Mutating a minibinder against a LuxR family regulator

The target is a LuxR family transcriptional regulator from Lactobacillaceae.

Target sequence: MDADTSRKQVTKEELMNPKRKQELLDQYAKIEIDYGVIQLKNKANGKIYIAAVPNLKNRWSFYQQNLNNGSFPNPDLLADWRKYGAENFEFSELYRKDATDVLNMRYTLKELKKEWLTKLQPFGDHGYNQPMKEL

Starting binder, the initial reference: QKEAIFFAKYLLQVLEDPDDDDYEEAILDYQDFVSNNPNNSPVKKFIRELYKLILERKKEKKKQ

All structures are modeled, and every binding outcome is predicted from them rather than measured.

What happens when the binder takes E to L at position 24 and L to F at position 28? Predicted binding is far weaker, so neither stays. F28 adds target Y63 and N66 to leucine's contacts, but L24 loses target P73 and N74, and binder E3 and D21 each lose a polar contact.

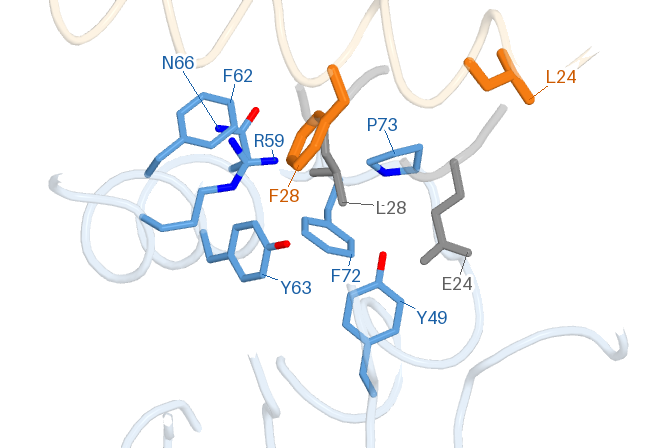
Mutations E to L at position 24 and L to F at position 28 (old gray, new orange), with target F62, F72 and P73 (blue). Dashes in these pictures mark polar contacts in a single prediction; a bond that most other predictions lack is treated as absent in the text.

What if L to F at position 28 comes with Q to E at position 13? This better predicted binder becomes the reference. E13 keeps glutamine's hydrogen bonds to the backbone of target M105 and R106, while F28 nestles against the target's aromatic F62, Y63 and F72. Leucine at 24 therefore probably caused the earlier setback.

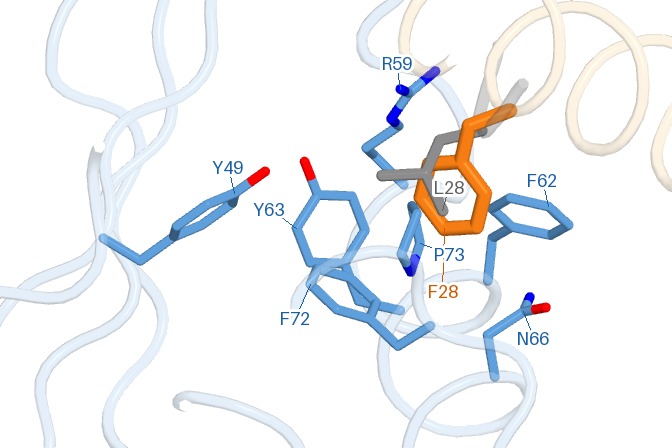
L to F at position 28, with target F62, Y63 and F72.

How do F to L at position 6 and N to S at position 39 fare? They are expected to reduce affinity greatly and are dropped. F6 covers target I31, I33, P54, A99 and M105, whereas the smaller leucine reaches only I33. Position 39 makes no lasting contact either way, so lost hydrophobic packing is the likely cause.

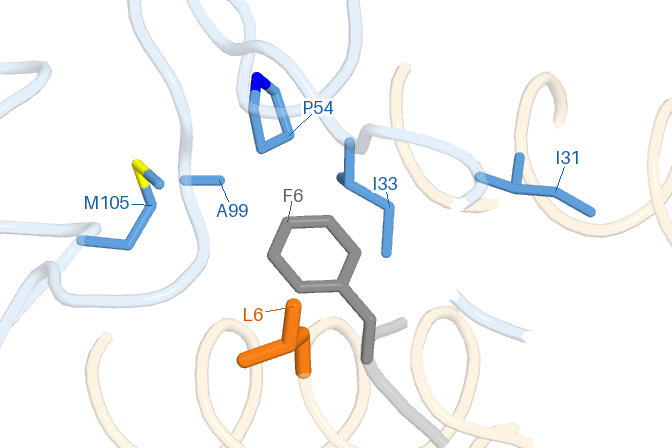
F to L at position 6, with target I31, I33 and M105.

What about E to D at position 24 with E to K at position 49? The pair is predicted to be harmless, and the reference stands. E24 only grazes target P73, and D24, E49 and K49 make no lasting contact. Leucine's earlier trouble at 24 may thus reflect lost charge more than lost contact.

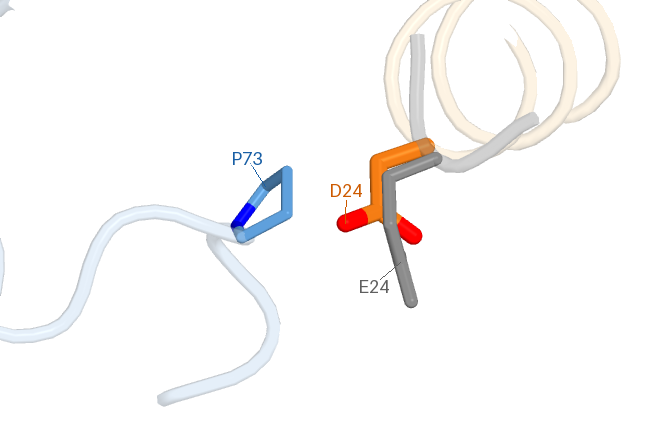
E to D at position 24, with target P73.

What follows from E to W at position 25 and F to Y at position 28? This far poorer predicted binder is discarded. It cannot be placed reliably on the target, so contacts offer no explanation.

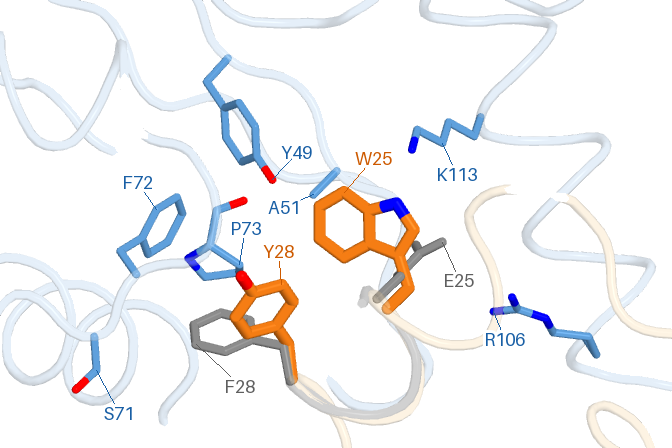
E to W at position 25 and F to Y at position 28, overlaid on the reference pose, with target F72 and K113.

How do F to W at position 6 and D to F at position 32 compare with the reference? They are predicted to impair binding and are not kept. W6 misses target I31, while F32 touches more of the target but gives up the salt bridge to its R59. Either loss could matter.

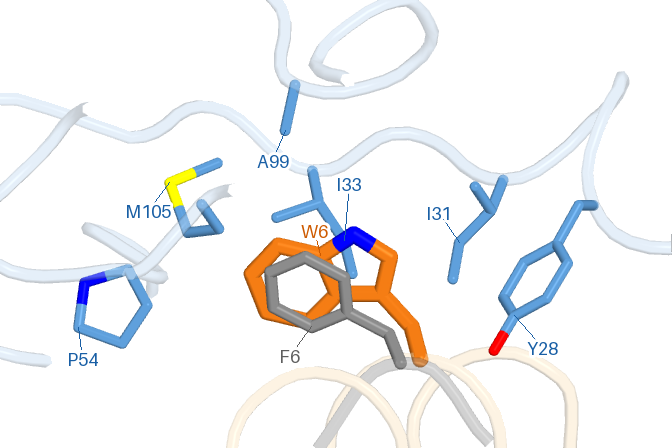
F to W at position 6, with target I31, I33 and M105.

What comes of Y to D at position 10 and N to H at position 36? Predicted affinity falls sharply, and both are dropped. No reliable bound arrangement emerges. Y10 lies against target P54, M105, R106 and L109, a largely hydrophobic surface that probably suits aspartate poorly, though replacing N36, which hydrogen bonds to target N58, may contribute.

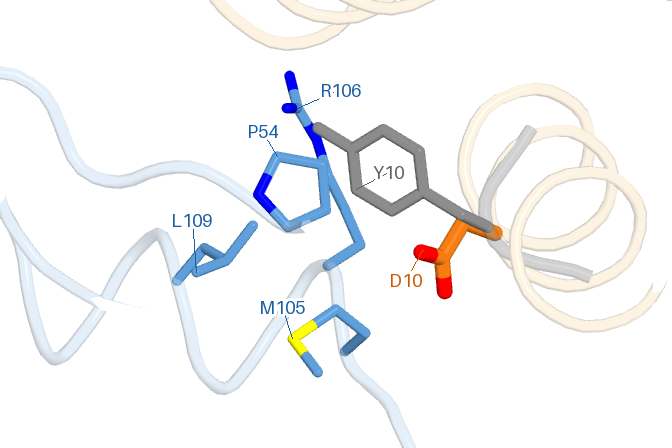
Y to D at position 10, overlaid on the reference pose, with target M105, R106 and L109.

What do D to G at position 20 and Q to K at position 31 do? They are expected to enhance affinity, giving a new reference. G20 loses salt bridges to target R106 and K110, but binder D17 and D21 take them over, perhaps because glycine lets the loop adjust. K31 rests on target F62 as glutamine did. Neither mutation can be credited alone.

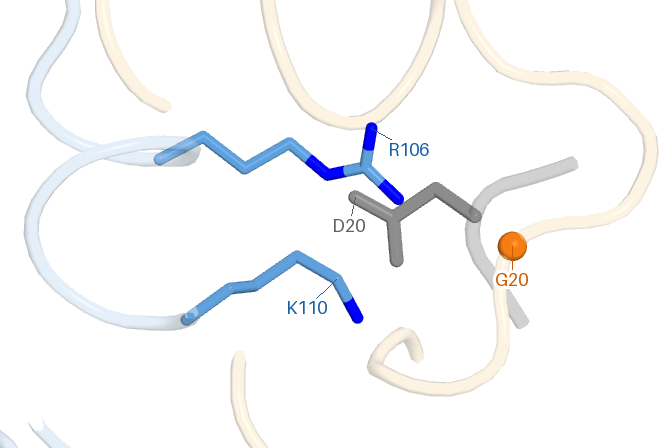
D to G at position 20, with target R106 and K110.

How about E to D at position 3 with D to A at position 29? The variant is predicted to bind much more weakly and is set aside. The shorter D3 loses a hydrogen bond to target N55 and a salt bridge to target K57, and A29 cannot pair with target R59.

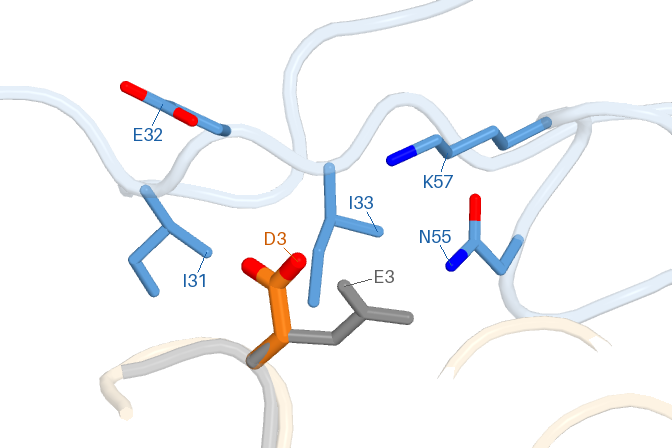
E to D at position 3, with target I33, N55 and K57.

What results from E to D at position 13 and D to H at position 22? This is a poorer predicted binder, so the reference holds. The binder shifts, and D13 gains a salt bridge to target K21. Target R106 loses its backbone hydrogen bond with position 13 and its salt bridge with position 22, which plausibly outweighs that gain.

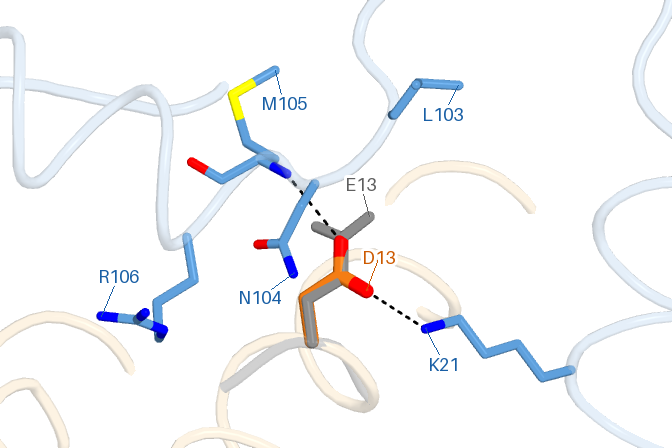
E to D at position 13, the reference overlaid on the new pose, with target K21 and R106.

Where do E to Q at position 3 and F to D at position 6 lead? They are predicted to be very harmful and are dropped. Q3 retains target I33 but loses the polar links to N55 and K57, and the charged D6 leaves the hydrophobic patch altogether.

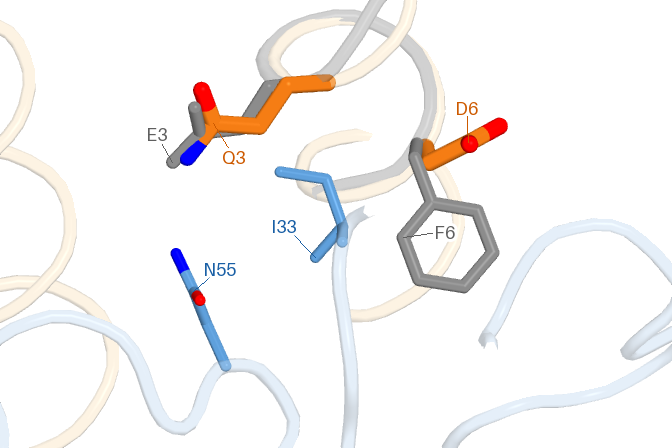
E to Q at position 3 and F to D at position 6, the reference overlaid on the new pose, with target I33 and N55.

How does a trial of D to Y at position 17 and D to E at position 32 turn out? Expected affinity is much reduced, and neither stays. E32 preserves the salt bridge to target R59, while Y17 trades its bridge to target R106 for a backbone hydrogen bond. Binder D21 also loses target K110, so weaker charge pairing in the loop may contribute.

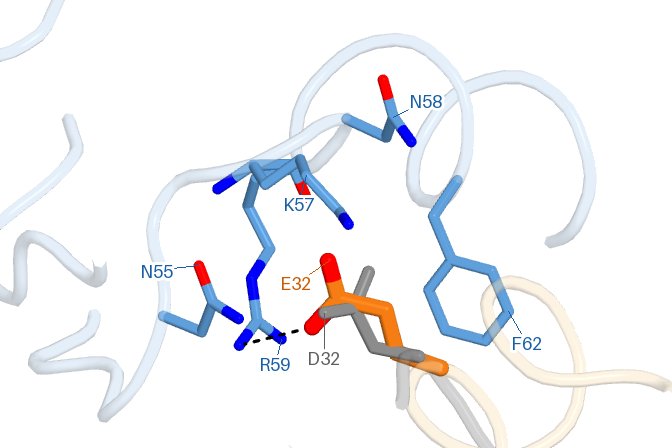
D to E at position 32, with target R59 and F62.

What happens with G to W at position 20 and E to K at position 25? They are predicted to impair binding severely and are discarded. The binder shifts, with W20 against target R106. K25 hydrogen bonds to the backbone of target A52, but its reversed charge cannot reproduce glutamate's bridge to target K113.

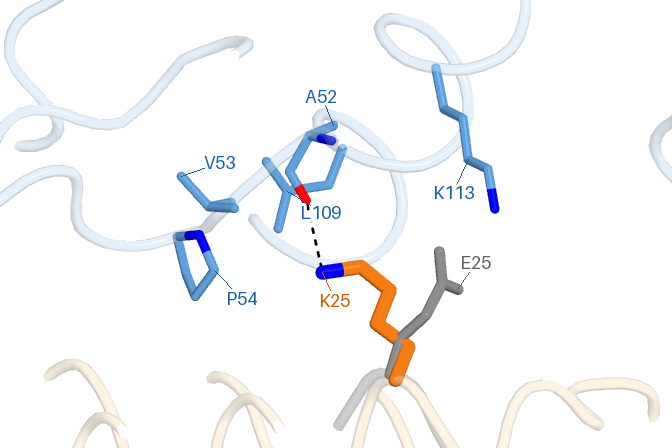
E to K at position 25, with target A52 and K113.

What if D to F at position 32 accompanies N to D at position 36? The result is a far poorer predicted binder and is not kept. F32 again spreads further at the cost of the bridge to target R59, and D36 loses asparagine's hydrogen bonds to target K57 and N58.

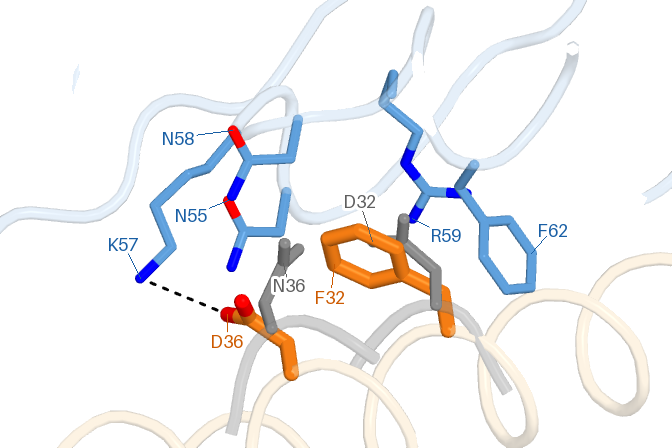
D to F at position 32 and N to D at position 36, with target K57, N58 and R59.

How do K to L at position 9 and D to Q at position 17 fare? Predicted binding is much weaker, so the reference remains. L9 exchanges a hydrogen bond to the backbone of target L103 for packing with target K21, L24 and L25. Neutral Q17 loses the salt bridge to target R106, and the new packing apparently cannot compensate.

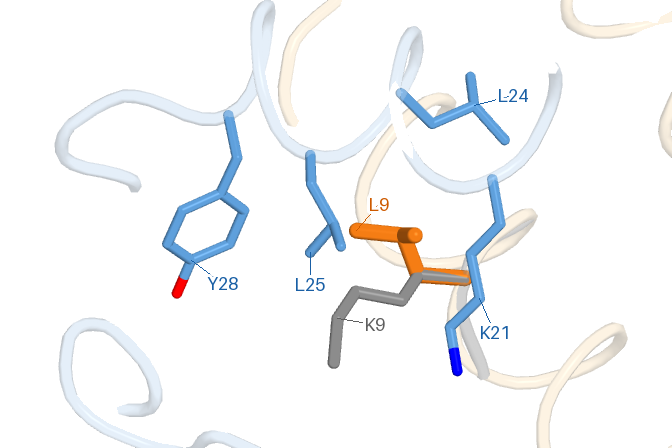
K to L at position 9, the reference overlaid on the new pose, with target K21, L24 and L25.

What about E to H at position 3 with F to Y at position 7? They are expected to reduce affinity greatly and are dropped. H3 hydrogen bonds to the backbone of target I31 but loses target N55 and K57. Either ring at 7 only brushes target P54, making position 3 the likelier cause.

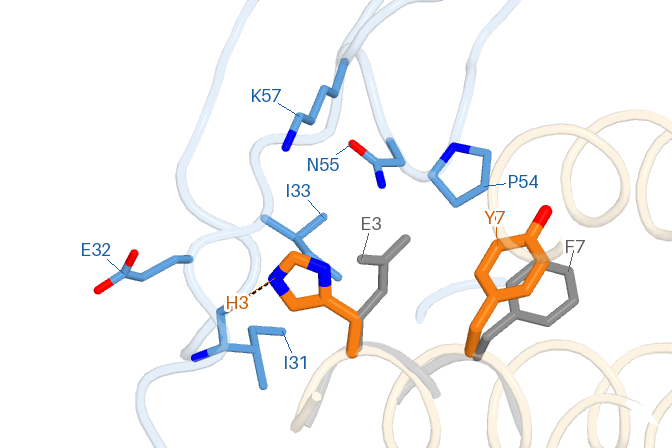
E to H at position 3 and F to Y at position 7, with target I31, P54 and K57.

What do F to L at position 28 and K to L at position 31 bring? They are predicted to be very harmful, and neither stays. The binder shifts, L28 gains target S71 but loses Y63 and P73, and L31 leaves target F62. Poorer coverage of the aromatic patch is a plausible reason.

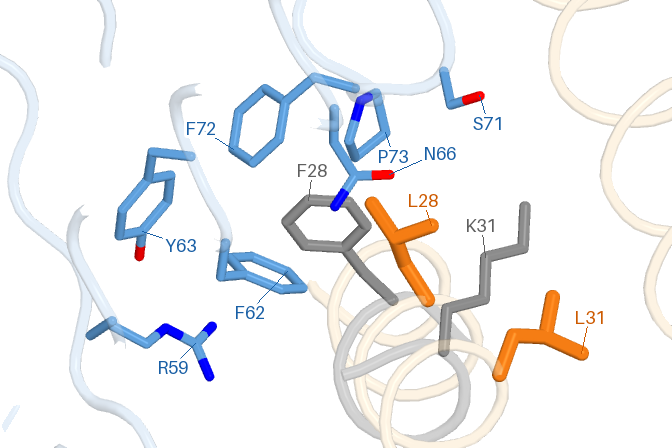
F to L at position 28 and K to L at position 31, with target F62, Y63 and P73.

The best design, predicted to bind far more tightly than the start, carries Q to E at position 13, D to G at position 20, L to F at position 28 and Q to K at position 31.

Final sequence: QKEAIFFAKYLLEVLEDPDGDDYEEAIFDYKDFVSNNPNNSPVKKFIRELYKLILERKKEKKKQ

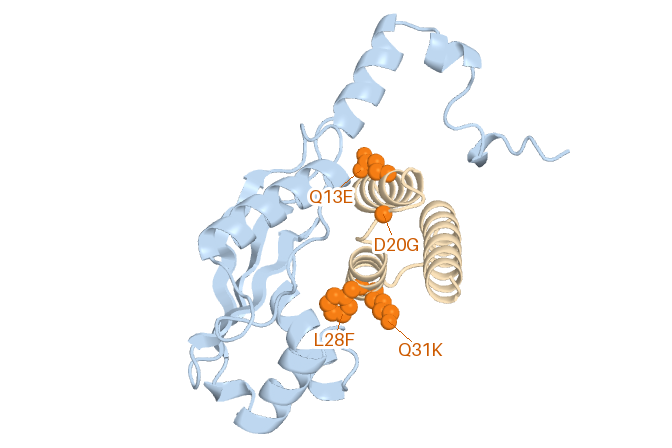
The final complex, with the target pale blue, the binder pale orange and mutated side chains as orange spheres.

The predictions favor aromatic anchors on two target patches: binder F6 and Y10 on the hydrophobic surface around I33, P54 and M105, and binder F28 among F62, Y63 and F72. Around them, they favor binder acids facing target bases: E3 with K57, D29 and D32 with R59, D17 and D22 with R106, D21 with K110, and E25 with K113. Binder K9, E13 and N36 add hydrogen bonds to the target backbone, and G20 and K31 are favored together.

Because mutations come in pairs, these individual preferences are inferences. On that basis, the predictions argue against shrinking or enlarging the anchors, removing or reversing most interface charges, and trading salt bridges for extra hydrophobic contact.